# Fitting a helical minibinder to a carrier domain

A lone tyrosine stands out at this site on the target, Carrier domain-containing protein, offering both a ring to lean against and a hydroxyl for hydrogen bonding. The rest of the largely helical site mixes hydrophobic side chains with polar and charged ones.

Target sequence: MTRAGTPGRQRKERLAMEQQAVPSSAPVSLVQEISALWGECLGGREVGAEDDFFALGGNSLTGIKIIERVSQDYGVQLSVRDFYLAGTPTRVAELIEQGRAGT

The starting design was an 88-residue minibinder: MGKKSKKEILKEIKKLLKKIIDYLQEKLLKETDDPEQKKRKKKLFERIYEEIQSMKEEDVEIAYREADFFVGGNPELKEVWKKIKKGL

The predicted pose of the binder on its target:
């Protein structure tokens, strides 16, 4: 017989914790994922963790796409206000963590 | 500027925001073929409308900032927003 469904836990934790049990209070893997998402929505640009959304040429359409992707990928419903006040992938990642924890 | 109350200012900004959100929703839904993704996008826009509708008079400054956000990067909407701001 087989262990049904248990591997999902290790798969996720291994990707996040690869040898470095590291910045758990600021999940670097999530920040990197959000940075990549921003770059994708901004036409394939490289986006740093602290780059400002509007300085990169972001607009409302791009911002709404990101909010929708965050809801889809992470189950967190960002408000428009929270998104534009956050301004950077790092701060958006923090909001995502807060939304996951506060549920 | 004119003697518009915060209530009237907020009403005009909400009207602009609704028009912009209708436009953005239409664009995003046209890009979406999957019925389940369409449902999620529609739910997202419903939340945005509710957020806008829930704004009160003390939120007028936030409403200005949200209007700037939604028209930023949309040159055709900047002139509409500028005219609305002048009327405030």
């Amino acid at each position: 017989m087989t262990r049904a469904g248990t591997p999902g836990r290790q798969r996720k934790e291994r990707l996040a914790m690869e040898q470095q049990a590291v910045p758990s209070s600021a999940p670097v893997s999530l920040v990197q994922e959000i940075s990549a998402l921003w770059g994708e929505c901004l036409g394939g640009r490289e986006v740093g963790a602290e780059d400002d959304f509007f300085a990169l040429g972001g607009n409302s359409l791009t911002g709404i796409k990101i909010i929708e992707r965050v809801s889809q990928d992470y189950g967190v419903q960002l408000s428009v206000r929270d998104f534009y006040l956050a301004g950077t992938p790092t701060r958006v990642a923090e909001l995502i963590e807060q939304g996951r924890a506060g549920t | 500027m004119g003697k518009k109350s915060k209530k009237e200012i907020l009403k005009e900004i909400k009207k602009l925001l609704k028009k912009i959100i209708d436009y953005l929703q239409e664009k995003l839904l046209k890009e979406t073929d999957d019925p389940e993704q369409k449902k999620r996008k529609k739910k997202l826009f419903e939340r945005i409308y509710e957020e806008i509708q829930s704004m009160k008079e003390e939120d007028v400054e936030i409403a200005y900032r949200e209007a700037d956000f939604f028209v930023g990067g949309n040159p055709e909407l900047k002139e509409v927003w500028k005219k609305i701001k002048k009327g405030l």

Computation, not experiment, supplied every structure and every verdict on whether a substitution helped binding, harmed it or left it alone. Each mutant was built from, and compared with, the best design so far, called the template. The first template was the starting design, which could not be placed reliably on the target.

## Charged positions on the binder's first two helices

K27R, in binder helix 1, was predicted to be neutral. It kept the positive charge while exchanging an amine for a broader guanidinium group. Neither version had a dependable binding mode, and the template stayed the same.

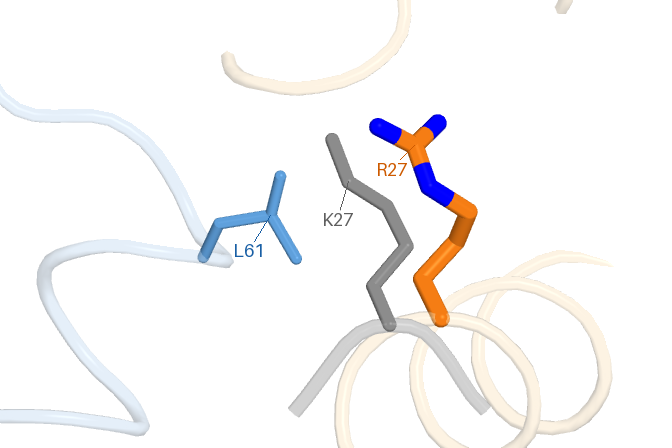
K27R near target L61, with the old side chain in gray, the new one in orange and target residues in blue. Dashes in these pictures mark polar contacts in a single prediction; the text follows the consensus of the predictions, so the two can differ.

Predicted affinity decreased with E51L, in helix 2. A carboxylate gave way to a hydrophobic side chain, but with both complexes uncertain, no contact could explain the loss.

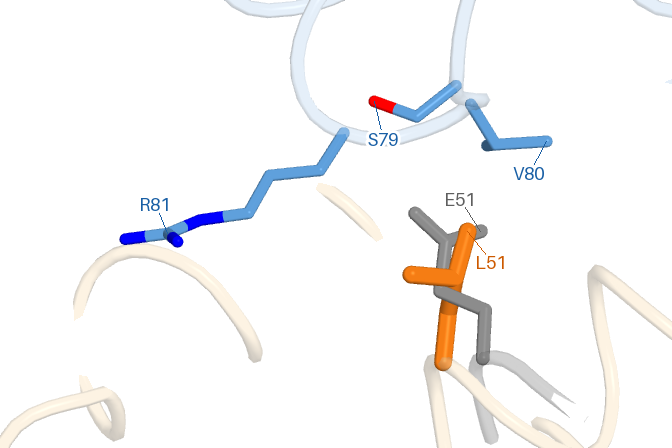
E51L with target S79, V80 and R81.

E51L+I62L+E66S, which added two helix 3 substitutions, was also predicted to be deleterious. This mutant lacked two negative charges and still had no settled position. E51L may have been responsible, but the effects of its companions were not separated.

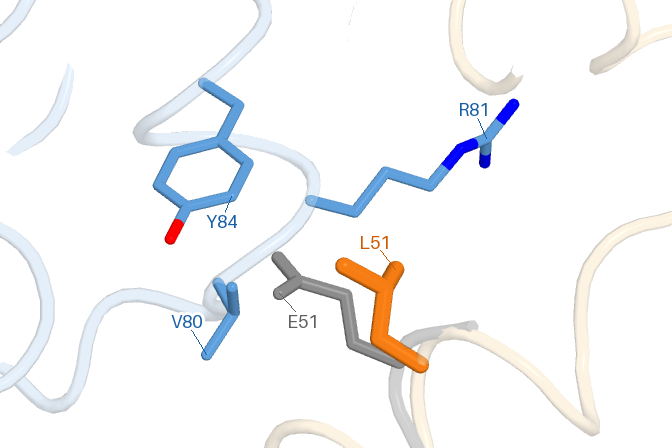
E51L with target V80, R81 and Y84, the old binder laid onto the new pose.

## Binder helix 3 and the region around target S60

G72S, in helix 3, produced a large increase in predicted affinity and became the template. The binder now took a well-defined position, with its S72 resting against target N59 and hydrogen bonding to the backbone of target S60. Glycine has no side chain and tends to loosen helices, so serine plausibly both steadied this segment and supplied a small polar anchor.

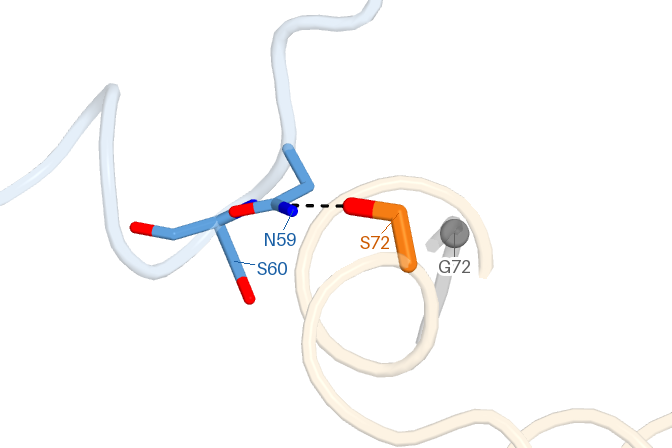
G72S with target N59 and S60.

K27L+K41S+F70H, one substitution in each of three helices, was predicted to be strongly deleterious. In the template, binder K27 lay against target L61 and binder K41 against target E68, while binder F70 touched target V80 and made a backbone hydrogen bond to target S60. The mutant lost its defined placement, and no single substitution could be blamed.

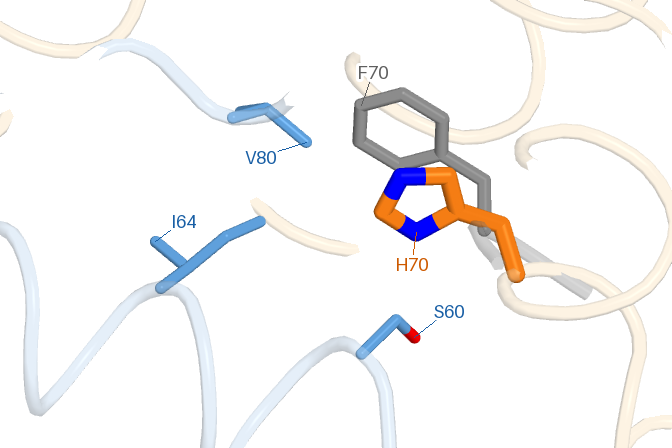
F70H with target S60, I64 and V80.

On its own, F70L left predicted affinity about the same and was not kept. Leucine preserved the backbone hydrogen bond to target S60 but no longer reached target V80. The ring therefore seemed dispensable, perhaps because a main-chain bond needs no particular side chain.

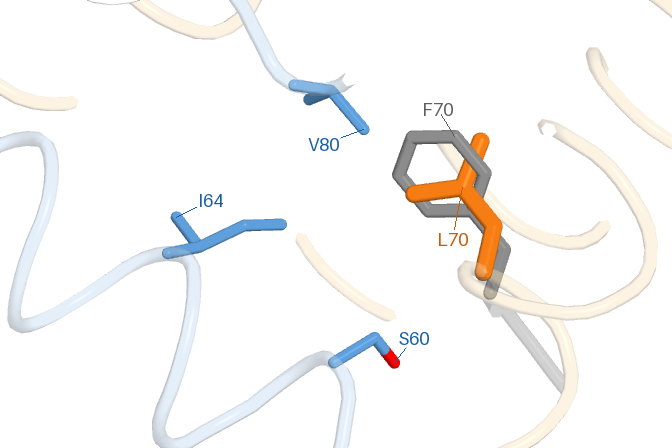
F70L with target S60, I64 and V80.

## Along the target helix from L61 to E68

Predicted affinity fell sharply with L44W+R47N, both in helix 2. Binder L44 had contacted target I67, and binder R47 had only grazed target Q77. The mutant could not be positioned reliably. Tryptophan may have been too bulky, although asparagine also favors helices less than arginine does.

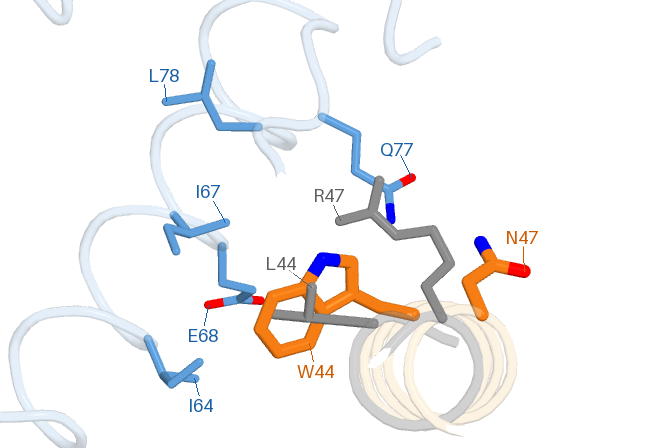
L44W+R47N with target I64, I67, E68, Q77 and L78.

L24I, in helix 1, was predicted to be neutral. The binder's leucine had touched target L61, and isoleucine reached target I64 as well. Either isomer apparently suited this hydrophobic patch, and the template retained leucine.

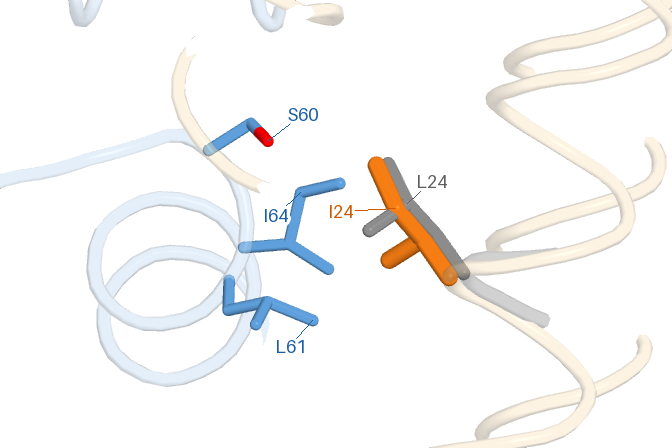
L24I with target S60, L61 and I64.

L28H+K41H decreased predicted affinity. In helix 1, binder L28 had covered target L61, I64 and K65, whereas histidine met only I64. Binder H41 stayed against target E68 and added a hydrogen bond to it, but the salt bridge from binder R40 to E68 disappeared. Poorer coverage of the hydrophobic patch was a plausible cause, though neither substitution was tested alone.

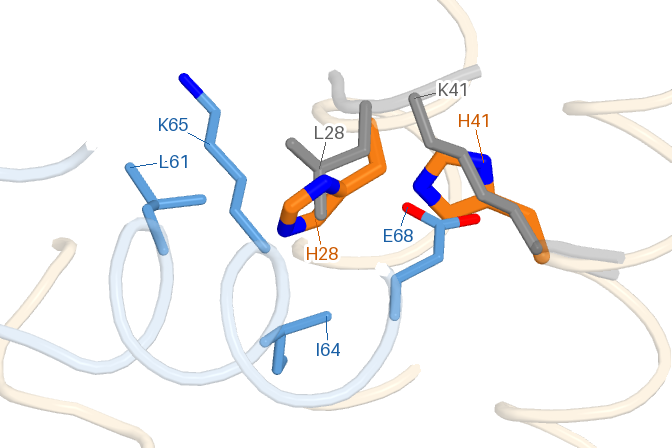
L28H+K41H with target L61, I64, K65 and E68.

## The target's aromatic patch and the charged rim

L24F+R40I+F69Y was predicted to be highly deleterious. Binder F69, in helix 3, had nestled among target F54, S60, V80 and Y84. Binder L24 had touched target L61, and binder R40 had paired with target E68 while leaning on Q72. No reliable complex remained. A tyrosine hydroxyl could be costly in such nonpolar surroundings, but the other substitutions may also have contributed.

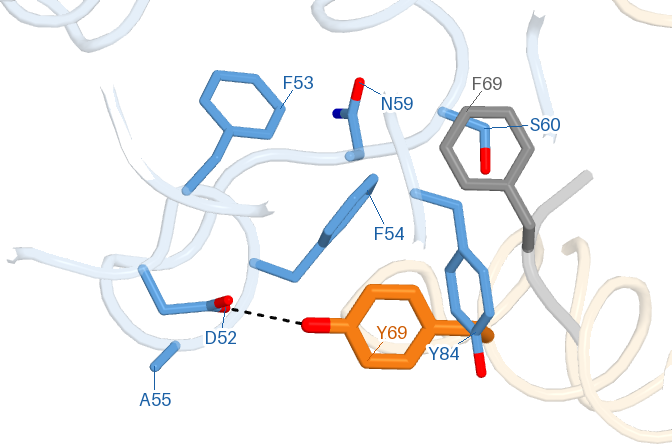
F69Y with target residues including F53, F54, S60 and Y84.

A large decrease in predicted affinity also followed E51D+F69H. Binder E51 had only brushed target S79, while binder F69 had been surrounded by target residues, and the mutant's placement was uncertain. That made the smaller, more polar ring the likelier culprit, although position 51 had already proved sensitive.

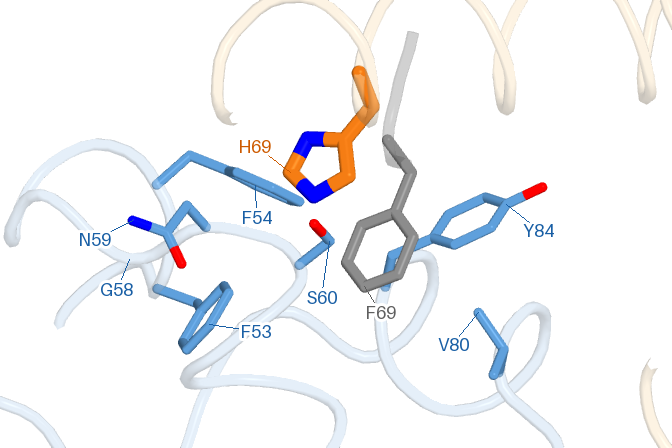
F69H with target F54, S60, V80 and Y84, the mutant laid onto the earlier design's pose.

F69L alone was predicted to be strongly deleterious. With the ring's contacts to target F54, S60, V80 and Y84 removed, the binder no longer settled into a clear position. Leucine is hydrophobic too, so this position probably needed phenylalanine's size and flat aromatic face. The same exchange had been tolerated next door, at binder position 70.

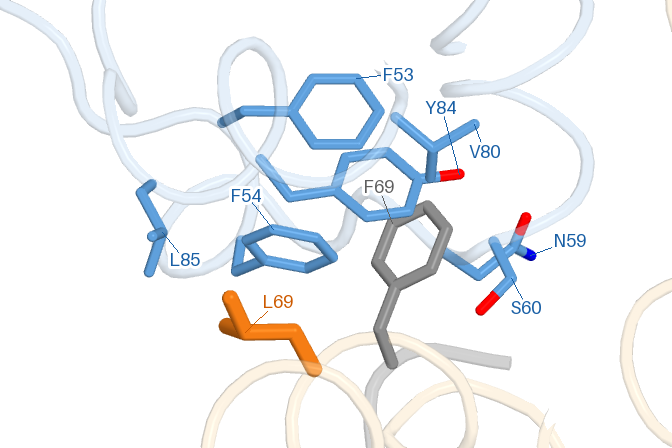
F69L with target residues including F54, S60, V80 and Y84.

L28M+E31Q, in helix 1, made no appreciable difference to predicted affinity and was not carried forward. Binder M28 held on to target L61 and I64 but not K65, and binder Q31 gave up the glutamate's salt bridge to K65. Binder K41 replaced R40 as the salt-bridge partner of target E68, and binder I48 gained target I64. Meanwhile, binder L44 left target I67, and binder G73 lost its backbone hydrogen bond to target S60. These gains and losses may have cancelled.

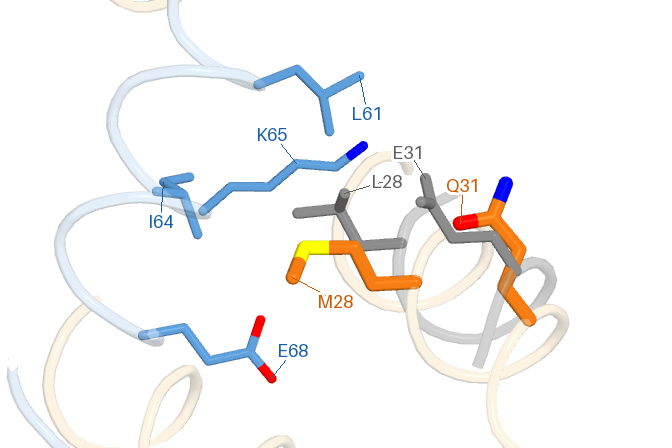
L28M+E31Q with target L61, I64, K65 and E68.

With R40F+F69H+F70W, predicted affinity dropped steeply. The substitutions removed the arginine that had paired with target E68 and altered both rings that had touched target V80, leaving no trustworthy binding mode. Losing F69 could have been enough, so little could be learned about the other two.

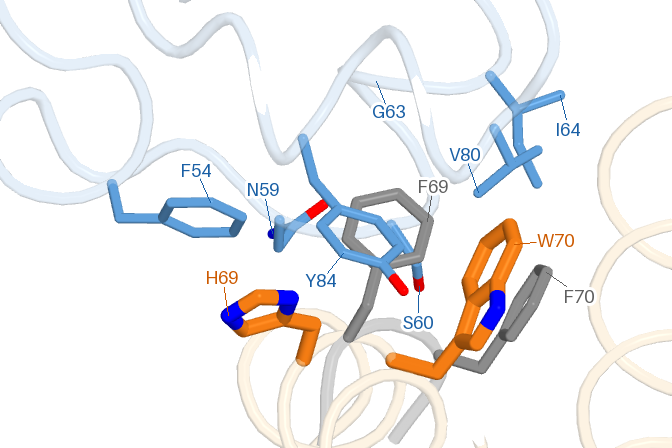
F69H+F70W with target F54, S60, I64, V80 and Y84, the mutant laid onto the earlier design's pose.

E51A+I62R+E66Q was predicted to be deleterious. Binder A51 lost the glancing contact with target S79. Binder R62 lay against target R81, as isoleucine had, but now brought two positive charges together. Binder Q66 still touched target Y84, without the glutamate's hydrogen bond. Repulsion and the missing bond were both reasonable explanations, as was the loss of E51.

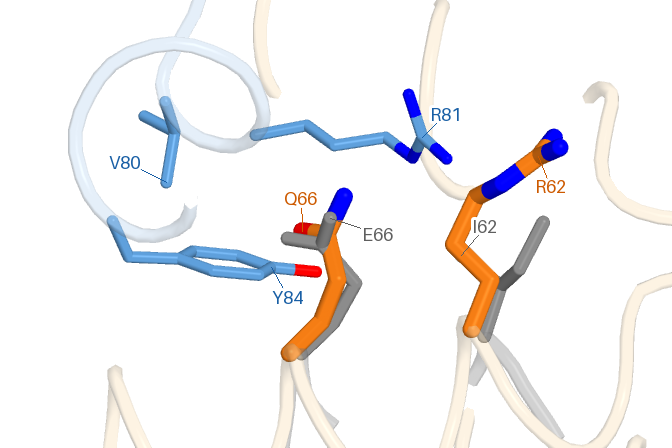
I62R+E66Q with target V80, R81 and Y84.

Predicted affinity decreased greatly with E31K+L44F+G73A. Reversing the charge at binder position 31 broke the salt bridge to target K65, and binder R40 also let go of target E68. Binder F44 added target I64 to the existing I67 contact. In helix 3, binder A73 touched target N59, S60 and L61 but lacked the glycine's backbone hydrogen bond to S60. The extra packing apparently did not make up for the lost polar interactions.

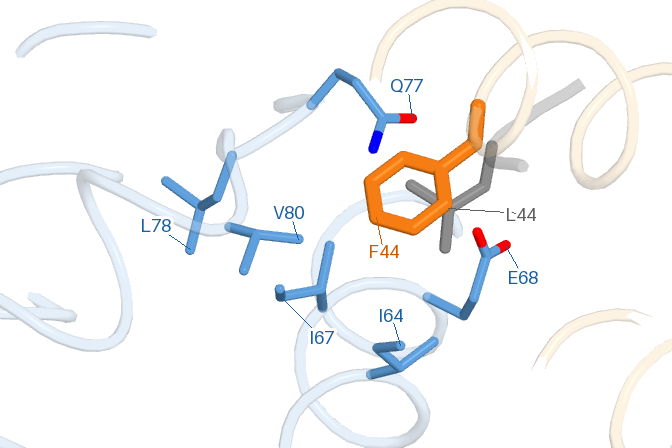
L44F with target residues including I64, I67 and E68.

F69Q was predicted to be severely deleterious. Where phenylalanine had sat among target F54, S60, V80 and Y84, a flexible polar amide could not sustain a defined complex. Together with F69L, this suggested that neither an aliphatic nor a polar chain could stand in for the ring.

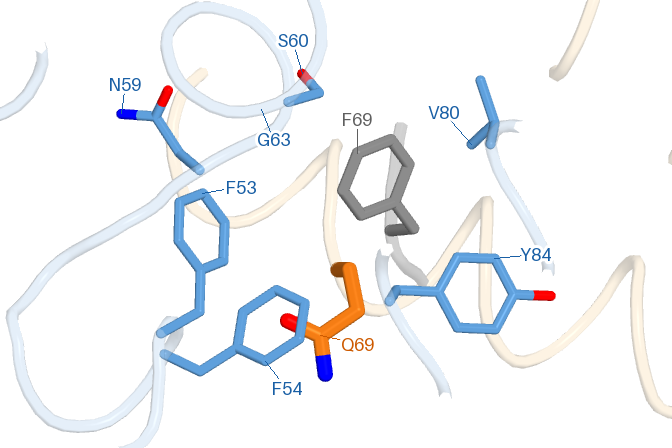
F69Q with target F54, S60, V80 and Y84, the mutant laid onto the earlier design's pose.

## Binder position 28 and the target's L61–I64 patch

L28M+R65M+G73S was predicted to be beneficial, and all three substitutions entered the template. Binder M28 kept the leucine's contacts with target L61, I64 and K65. In helix 3, binder R65 had touched target Y84, and methionine extended this to L85. Binder S73 met target N59 and hydrogen bonded to S60, in place of the glycine's backbone bond.

Elsewhere, binder K41 took over from R40 in bridging to target E68, binder I48 and E51 settled against target I64 and S79 respectively, and binder L44 left target I67. Since L28M had been part of a neutral mutant, the gain may have come from M65's nonpolar reach or S73's hydroxyl, but neither was isolated.

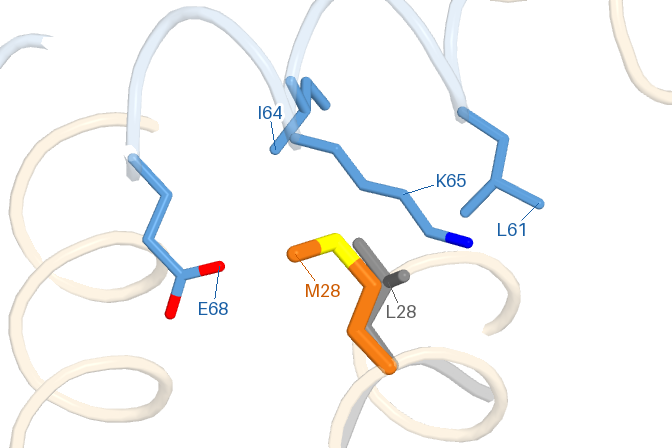
L28M with target L61, I64, K65 and E68.

Predicted affinity increased again with E26K+M28F, in helix 1, and this mutant became the template. Binder position 26 had no lasting contact with the target before or after. Binder F28 spanned target L61, I64 and K65, as methionine had, and also reached E68. Binder S73 gained target L61, while binder K41 stopped packing against target E68 and binder E31 came close to that like charge. The broader ring was the more obvious explanation, though an indirect effect of E26K could not be excluded.

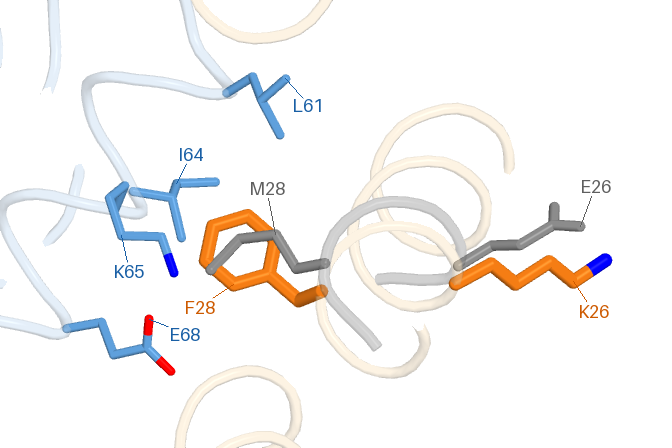
E26K+M28F with target L61, I64, K65 and E68.

## The interface as a whole

The best design overall was E26K+L28F+R65M+G72S+G73S: MGKKSKKEILKEIKKLLKKIIDYLQKKFLKETDDPEQKKRKKKLFERIYEEIQSMKEEDVEIAYMEADFFVSSNPELKEVWKKIKKGL

Its predicted affinity was far higher than that of the starting design, and its interface was modelled with confidence.

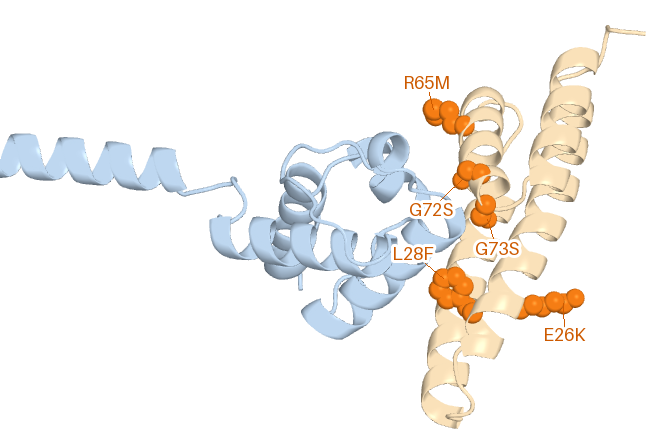
The final complex, with the target in pale blue, the binder in pale orange and side chains that differ from the start as orange spheres.

The predictions most clearly favored two features of binder helix 3. One was phenylalanine at position 69, set among target F54, S60, V80 and Y84. The other was serine in place of glycine at position 72, bonded to the backbone of target S60. Serine at 73 and methionine at 65 fitted nearby, although their support came only from a combined mutant.

Along the target's L61–I64 patch, the predictions favored hydrophobic cover: leucine or isoleucine at binder position 24 and a large nonpolar side chain at 28, joined in the final model by binder F45, I48 and F70. Position 70 also accepted leucine. Polar partners lined the rim, where binder E31 and K41 paired with target K65 and E68 respectively. Binder R47 hydrogen bonded to target Q77, binder E66 to target Y84, and binder E51 to the backbone of target V80 and R81.

The changes to avoid were replacements of binder F69 or E51, since every mutant carrying one lost predicted affinity. With less certainty, because they came in combinations, the predictions also disfavored a bulky aromatic at binder position 44, histidine at 28, lysine at 31 near target K65, and a positive charge at 62 beside target R81.